# A nanobody against a Blautia DUF3848 protein

A glycine at the end of a helix, having no side chain, leaves a stretch of backbone exposed at this binding site. A leucine and a tyrosine lie nearby, and glutamates line a neighbouring helix. The target is a DUF3848 domain-containing protein from Blautia, possibly a single domain of it, and the binder is a nanobody (VHH).

Target sequence: MGVKQDYLMRMINDIVRGLALVLTGKKEVRYELPQEQERTEEENLYARILEMADRGEINEAENILLGDFPENTPDYGIMVADFYQHLDEFDDDFLEEHDYSREEILEGLESLAEEYGLTES

Starting nanobody: QVQLVESGGGVVQPGRSLRLSCAASGFTFSSGRMGWYRQAPGKQRELVASIFAKSGRANYADSVKGRFTISRDNSKNTMYLQMNSLKPEDTAVYYCAKPSLDPFGGRTQYWGQGTQVTVSS

The predicted pose of the binder on its target:
């Protein structure tokens, strides 16, 4: 594992820990989808976004979540944090094959953290 | 007070170009993500393009990929949309938007007043 990948992994983990504390007050920040029959429309959309990412439509999934998602969605910040953690579970080859990168995962998480006031400054 | 002011709209012939500007005040466009949206008569507002402030990484709706380019000049606190090869289907009021994330209420948007783009012969 290269020095650059070590940096990215550590920075991602640090940001996720900070987001978990701010958004949930806990050490973890994941969004748990209810069973399909109990989902809201927003949760059905989020499930489709995750399925898109699993198929390699990562940029498209990101664009819908960040730019075309319903306003006033409960726990939206948690969904976004969960999404990037979902992407972080893909290996580098899968990300690159689909025109994405671990640097873009970091960017998405950094952007989210800055909106909640978690930046180093 | 976040304020967003769009400019640069107008009436043009198909195949021509326009450049829209979004001047921001009440915050510094140095982090986070902003976007351009459009609303044609009788249709819902749709995302056209978005950009991360730090990296300049952009995402586009399929309908405008290859024709539109989003960019920003952080020193002028301004976001741009270069619209090439305009089609009658691009006729709409164009809005810039900045997300506002509330830890308890989710995501909302600050919107500009919009600028009209009309593509017709």
């Amino acid at each position: 594992m290269g020095v650059k990948q070590d940096y990215l992994m550590r920075m991602i983990n640090d940001i996720v820990r900070g987001l978990a504390l701010v958004l949930t007050g806990k050490k973890e920040v994941r969004y748990e989808l209810p069973q399909e029959q109990e989902r809201t429309e927003e949760e059905n959309l989020y499930a489709r976004i995750l399925e898109m990412a699993d198929r390699g439509e990562i940029n498209e999934a990101e664009n819908i979540l960040l730019g075309d998602f319903p306003e006033n969605t409960p726990d939206y910040g948690i969904m976004v944090a969960d999404f990037y953690q979902h992407l972080d579970e893909f290996d580098d080859d899968f990300l690159e094959e689909h025109d994405y990168s671990r640097e873009e995962i970091l960017e998405g998480l950094e952007s989210l953290a800055e909106e909640y006031g978690l930046t180093e400054s | 007070q976040v304020q967003l002011v769009e400019s640069g709209g107008g009436v043009v012939q198909p195949g021509r170009s326009l450049r829209l500007s979004c001047a921001a005040s009440g915050f510094t466009f140095s982090s986070g993500r902003m976007g351009w949206y459009r609303q044609a008569p009788g249709k819902q507002r749709e995302l056209v393009a978005s950009i991360f402030a730090k990296s300049g990484r952009a995402n586009y709706a399929d309908s405008v990929k290859g024709r539109f380019t989003i960019s920003r000049d952080n020193s002028k606190n301004t976001m741009y949309l270069q619209m090439n090869s305009l089609k009658p289907e691009d006729t709409a009021v164009y809005y810039c938007a900045k997300p506002s994330l509330d830890p308890f209420g989710g995501r909302t948007q600050y919107w500009g007043q919009g600028t009209q783009v009309t593509v017709s012969s």

All structures and outcomes here come from computation rather than experiment. Residues are numbered sequentially along each chain, without an antibody numbering scheme. Each trial makes one replacement in the parent, meaning the best nanobody so far.

In the starting model, the nanobody's CDR1 loop reaches target N63, L66 and E114. CDR2 faces a largely acidic surface that includes target E62, E104 and E107, while CDR3 lies against target Y76, Y116 and the loop around N72. Framework residues Y37 and L47 of the binder meet the target's glycine, G67.

## CDR1, CDR2 and the target helices

Would the R57→W variant bind the target better or worse than the parent? Worse, according to the prediction. Binder R57, in CDR2, forms salt bridges with target E62, E104 and E107. Tryptophan still rests against E104 but has no charge to pair with these acids. New contacts from binder F52 and A53 apparently fail to make up the difference, so arginine stays.

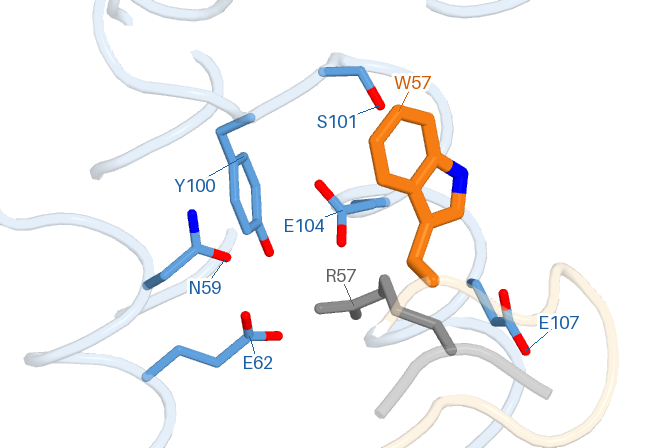
R57→W, with the old side chain in gray, the new one in orange and target residues, including E62, E104 and E107, in blue. The close-ups each come from a single predicted structure, whose polar contacts are dashed; the text follows the consensus of the predictions, so the two can differ.

Is binding to the target preserved in the S31→N variant? Yes, predicted binding is essentially preserved. Binder S31, in CDR1, touches target E114 and hydrogen-bonds to it. Asparagine instead makes backbone hydrogen bonds with target S111 and E114, and binder S30 picks up a bond to E114. One polar arrangement seems to be worth about as much as the other, and the parent is unchanged.

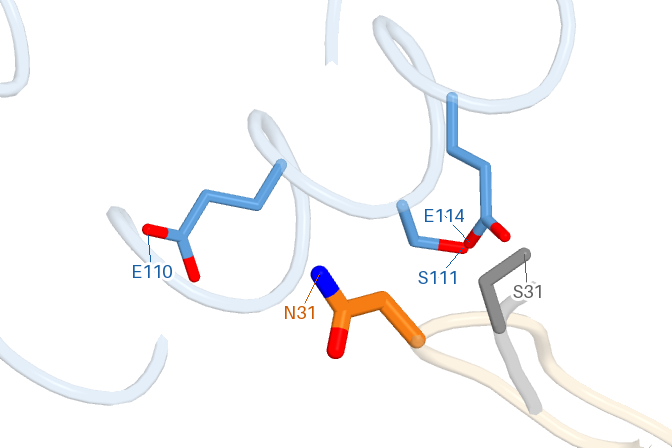
S31→N beside target E110, S111 and E114.

Is R33→F bad news for binding? No, it is very good news: predicted binding rises by a large margin. Binder R33, in CDR1, hydrogen-bonds to target N63 and the backbone of L66, and also leans on L66. Phenylalanine gives up those bonds and lies across target L66 and G67. Elsewhere, binder S50 gains a hydrogen bond to target N63, binder F52 reaches target E62, and binder K54 pairs with target E110, while binder S31 loses its packing against target E114.

A leucine next to a glycine offers a shallow, largely nonpolar surface, which a flat ring probably covers better than a flexible, charged side chain does. The F33 variant becomes the parent.

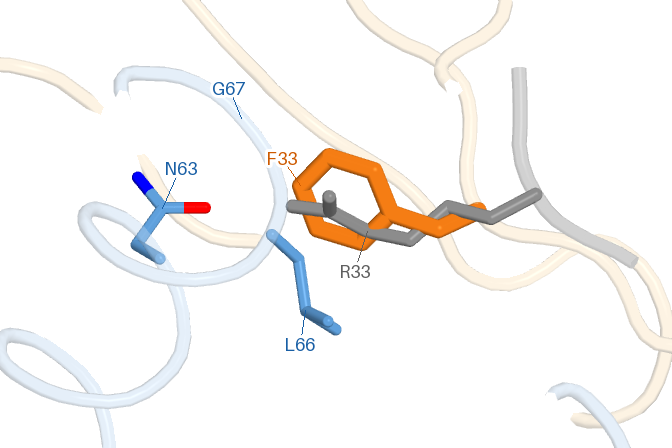
R33→F with target N63, L66 and G67.

## CDR3 and the target loop

Is R107→Y harmful or helpful? Harmful, the prediction suggests. In the parent, binder R107 of CDR3 hydrogen-bonds to the backbone of target L66 and F69 and lies against F69 and Y76. Tyrosine keeps that packing and a backbone-to-backbone bond with target N72, and it also reaches target P70 and E71. However, the bonds to L66 and F69 disappear, and binder Q109 loses contact with target E71. Arginine's ability to donate hydrogen bonds to backbone carbonyls likely matters more here than extra packing, and R107 is retained.

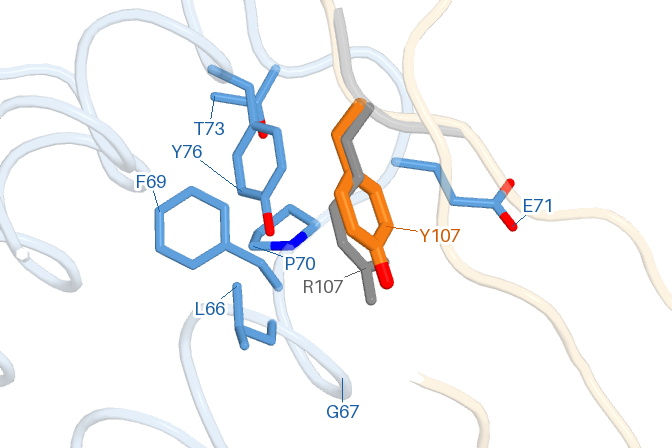
R107→Y among target L66, F69, P70, E71 and Y76.

## Polar contacts around CDR2 and CDR1

Would the S50→T variant bind better or worse than the parent? Neither; it is predicted to bind about the same. Serine and threonine at this CDR2 position both hydrogen-bond to target N63. The hydroxyl group is conserved and the added methyl finds no new partner, which probably explains the tie. The parent keeps serine.

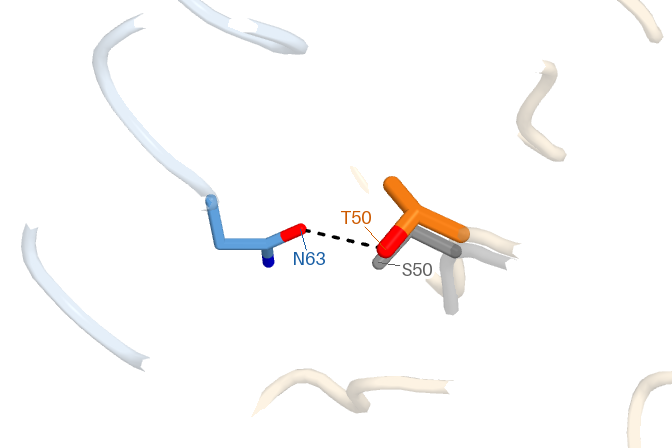
S50→T next to target N63.

Does the K54→R variant preserve binding? Yes, the computed result is essentially unchanged. Binder K54, in CDR2, forms a salt bridge with target E110 in the current parent, and arginine spans both E110 and E114. The additional pairing brings no clear benefit, perhaps because surface salt bridges must compete with water. Lysine stays.

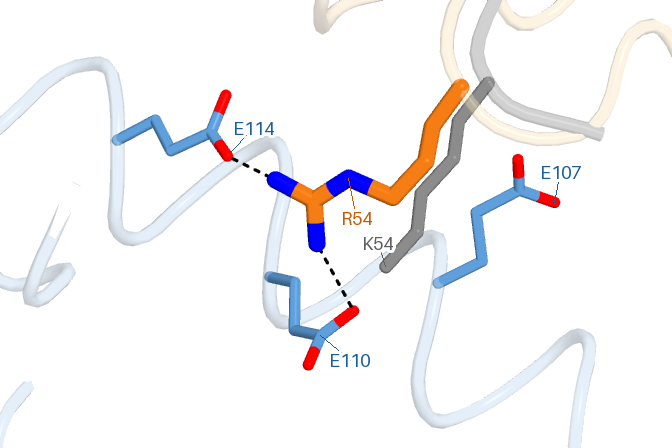
K54→R with target E107, E110 and E114.

Is R57→Y bad news for binding? Yes, predicted binding suffers. The salt bridges from binder R57 to target E62, E104 and E107 vanish, and tyrosine only grazes E104. Binder G32 and K54 gain backbone hydrogen bonds to target E107, and binder F33 meets target N63, yet the replacement is not kept. As with tryptophan, a neutral ring seems a poor substitute for a positive charge in this acidic cluster.

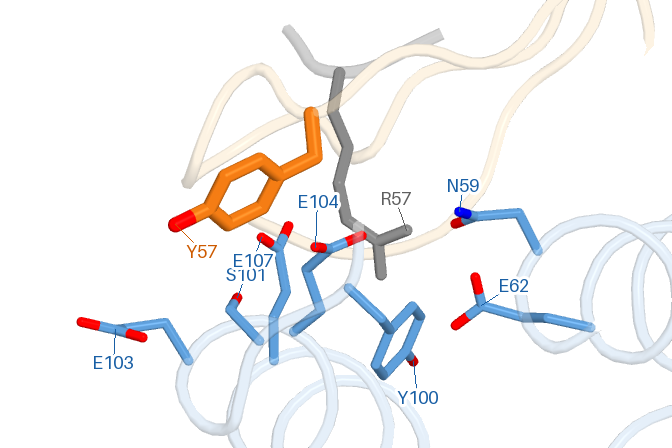
R57→Y near target E62, Y100, E104 and E107.

Is S30→K harmful or helpful? Neither, going by the model. Binder S30, in CDR1, only brushes target E114 in this parent, and lysine makes no lasting contact with the target. Adding a positive charge near an acidic surface apparently does little when the side chain finds no partner. The parent stands.

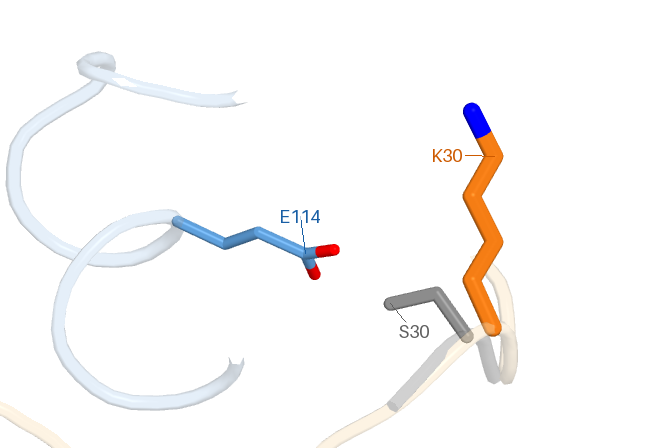
S30→K with target E114.

## The surface around target L66 and Y76

Would the F33→Y variant bind better or worse than the parent? Neither; the two are predicted to be about level. Tyrosine covers target L66 and G67 as binder F33 does, and adds a hydrogen bond to target N63. The shared ring seems to be what counts, while the new bond may only repay the cost of taking a hydroxyl out of water. Phenylalanine is carried forward.

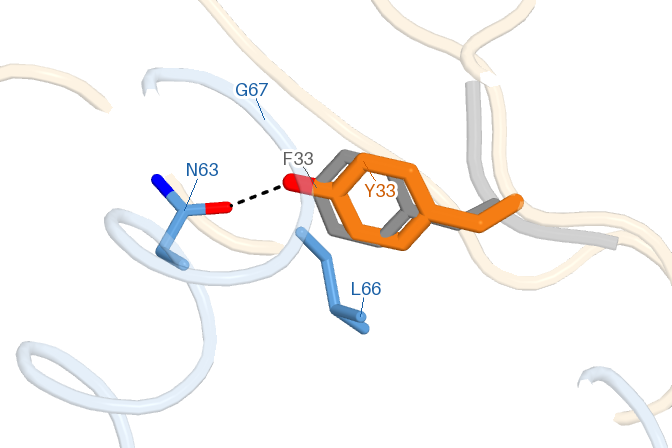
F33→Y beside target N63, L66 and G67.

Is binding preserved in the L101→F variant? Yes, it is expected to remain much the same. Binder L101, in CDR3, sits against target Y76, E115 and Y116. Phenylalanine keeps these contacts and extends to target L112, but binder S100 loses its hydrogen bond to target E115. The gain and loss may cancel, or leucine may already fill the space well enough. The parent keeps leucine.

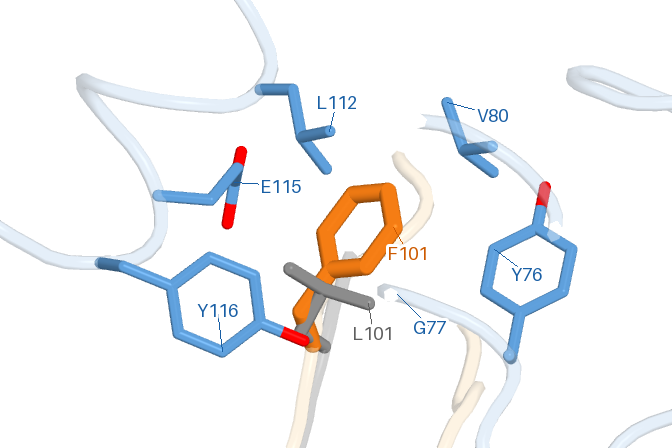
L101→F among target Y76, L112, E115 and Y116.

Is P99→L bad news for binding? No, it is good news: predicted binding rises. Binder P99, in CDR3, makes only glancing contact with target L66, G67 and E115, whereas leucine settles against L66 and Y76. Binder Q109 loses its contact with target E71 along the way. The longer nonpolar side chain probably fills space that proline's compact ring leaves open, extending the hydrophobic contact that binder F33 makes with target L66. This variant, carrying both F33 and L99, becomes the parent.

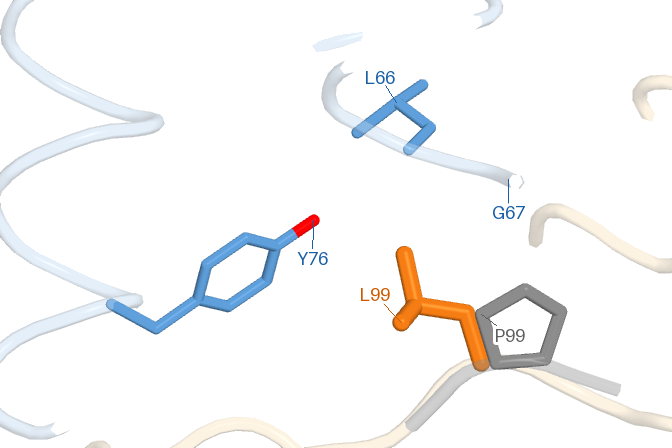
P99→L with target L66, G67 and Y76.

## Further along CDR3

Is T108→A harmful or helpful? Harmful, and by a large margin in the prediction. Neither threonine nor alanine at this binder position keeps any steady contact with the target. The variant even gains hydrogen bonds, from the backbone of binder L101 to target E115 and from binder R107 to the backbone of target G67, so the contacts do not explain the loss. Threonine might help hold CDR3 in shape, though that is conjecture. T108 stays.

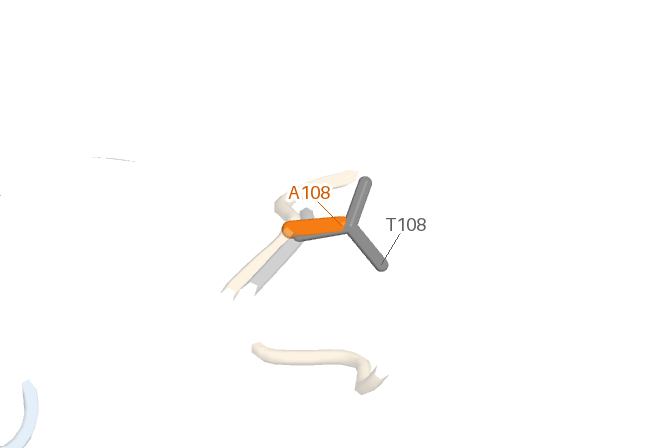
T108→A, with no target residue near enough to be drawn.

Would the F104→G variant bind better or worse than the parent? Neither; modelled binding is about the same. Binder F104 has no stable contact with the target, and nor does glycine in its place. Removing a whole aromatic ring apparently costs little when that ring takes no part in the interface. The parent is left as it is.

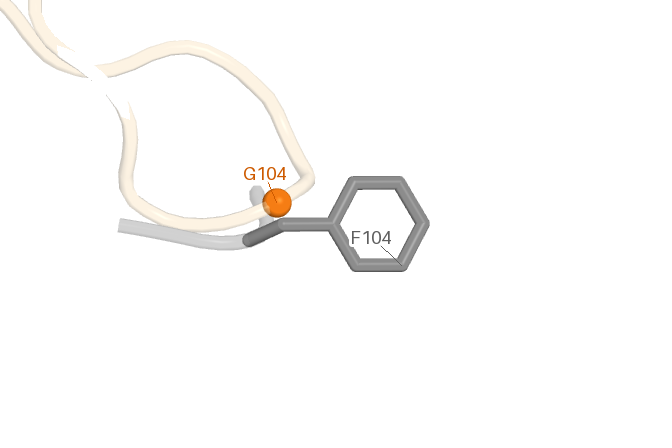
F104→G, with no target residue within drawing distance.

## The helical face under the CDR loops

Is binding preserved in the F33→N variant? No, predicted binding is greatly reduced. Asparagine hydrogen-bonds to target S111 but loses the packing that binder F33 makes with target L66 and G67. Hydrogen bonds from binder S30 and S31 to target E114 also go, as does the one from binder S50 to target N63. Taken with the arginine and tyrosine results, this suggests that a ring here covers the nonpolar patch and may help seat neighbouring residues. F33 is retained.

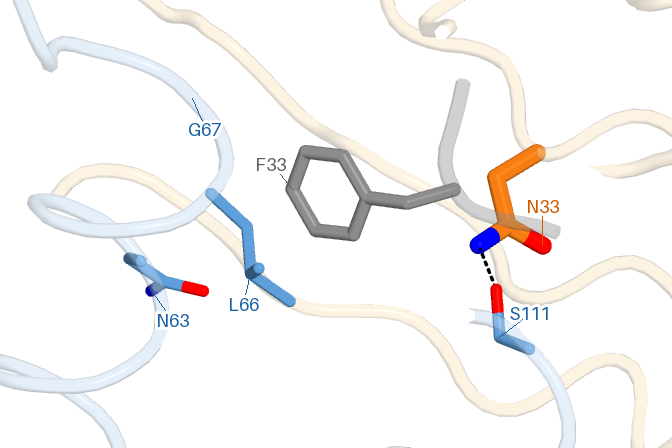
F33→N with target N63, L66, G67 and S111.

Is R57→E bad news for binding? Yes, binding is expected to suffer. Glutamate still touches target E104, but it puts like charges close together and forfeits the salt bridges from binder R57 to target E62, E104 and E107. Binder F52 and K54 gain contacts with target G108 and E107 respectively, while binder S30 loses its bond to target E114. Since tryptophan, tyrosine and glutamate all fall short, the missing positive charge is the likeliest common cause. The parent keeps arginine.

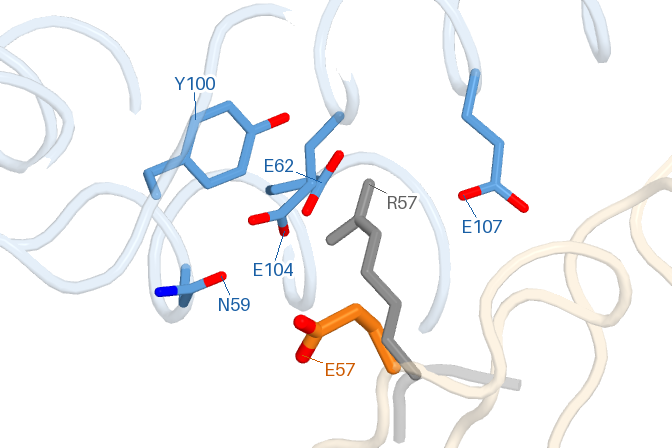
R57→E near target E62, E104 and E107.

Is S30→N harmful or helpful? Neither, as far as the prediction shows. In the current parent, binder S30 hydrogen-bonds to target E114, whereas asparagine scarcely reaches it. Together with the lysine trial, this suggests that the position lies at the rim of the interface and contributes little. Serine stays.

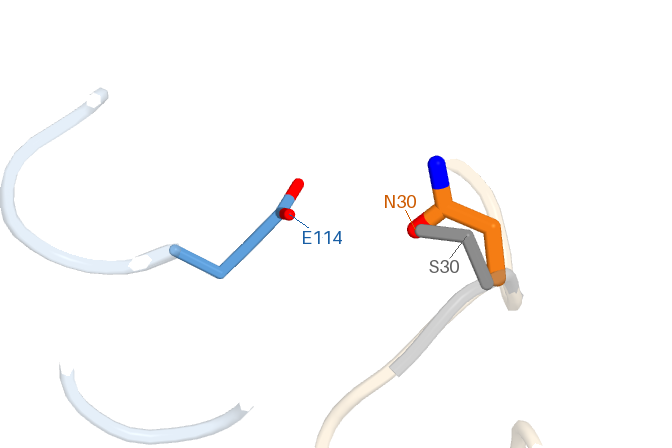
S30→N beside target E114.

Would the L99→R variant bind better or worse than the parent? It is predicted to bind worse. Arginine trades the packing of binder L99 against target L66 and Y76 for a hydrogen bond to target S111 and a salt bridge with target E115. Nearby contacts shift too: binder F52 leaves target E62 and gains G108, binder S31 meets target E114 as binder S30 loses its bond there, and binder K54 parts from target E110. Even on so acidic a target, this position seems better served by nonpolar packing, and leucine is kept.

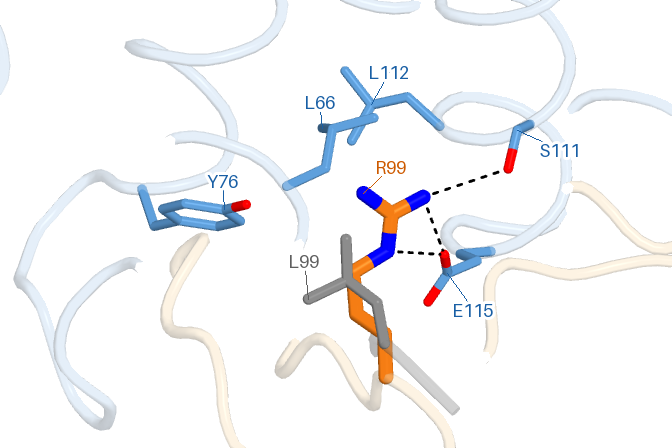
L99→R among target L66, Y76, S111 and E115.

## The whole interface

The best design overall carries R33→F and P99→L. It is predicted to bind far better than the starting nanobody, and its interface is modelled with confidence.

Final nanobody: QVQLVESGGGVVQPGRSLRLSCAASGFTFSSGFMGWYRQAPGKQRELVASIFAKSGRANYADSVKGRFTISRDNSKNTMYLQMNSLKPEDTAVYYCAKLSLDPFGGRTQYWGQGTQVTVSS

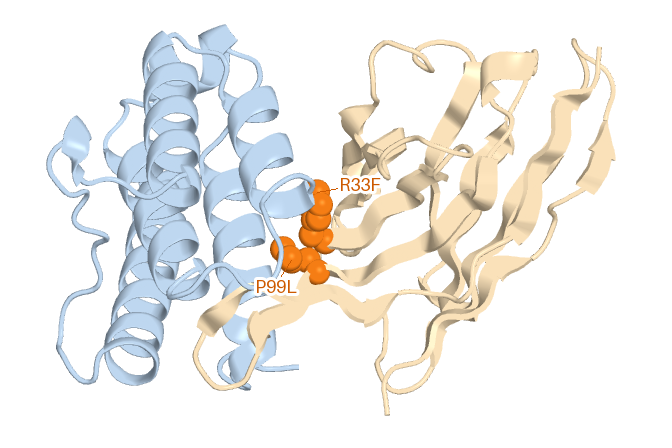
The final complex, with the target in pale blue, the binder in pale orange and the side chains that differ from the start as orange spheres.

The predictions favor a binder that covers target L66, G67 and Y76 with nonpolar side chains. That means an aromatic ring at binder position 33, either phenylalanine or tyrosine, and leucine at 99. Leucine and phenylalanine serve about equally at binder position 101, against target Y76 and Y116.

Around this patch, they favor arginine at binder position 57 to pair with target E62, E104 and E107, and arginine over tyrosine at 107 to bond with the backbone of target L66 and F69. They also favor keeping binder T108, although it has no steady target contact. Binder positions 30, 31, 50, 54 and 104 tolerate the replacements tried, with no clear predicted gain.

The changes to avoid, by these predictions, are putting asparagine or arginine at binder position 33, arginine at 99, a neutral ring or an acid at 57, tyrosine at 107, and alanine at 108. Despite the target's many glutamates, extra positive charge is not favored for its own sake, least of all where it displaces packing against target L66.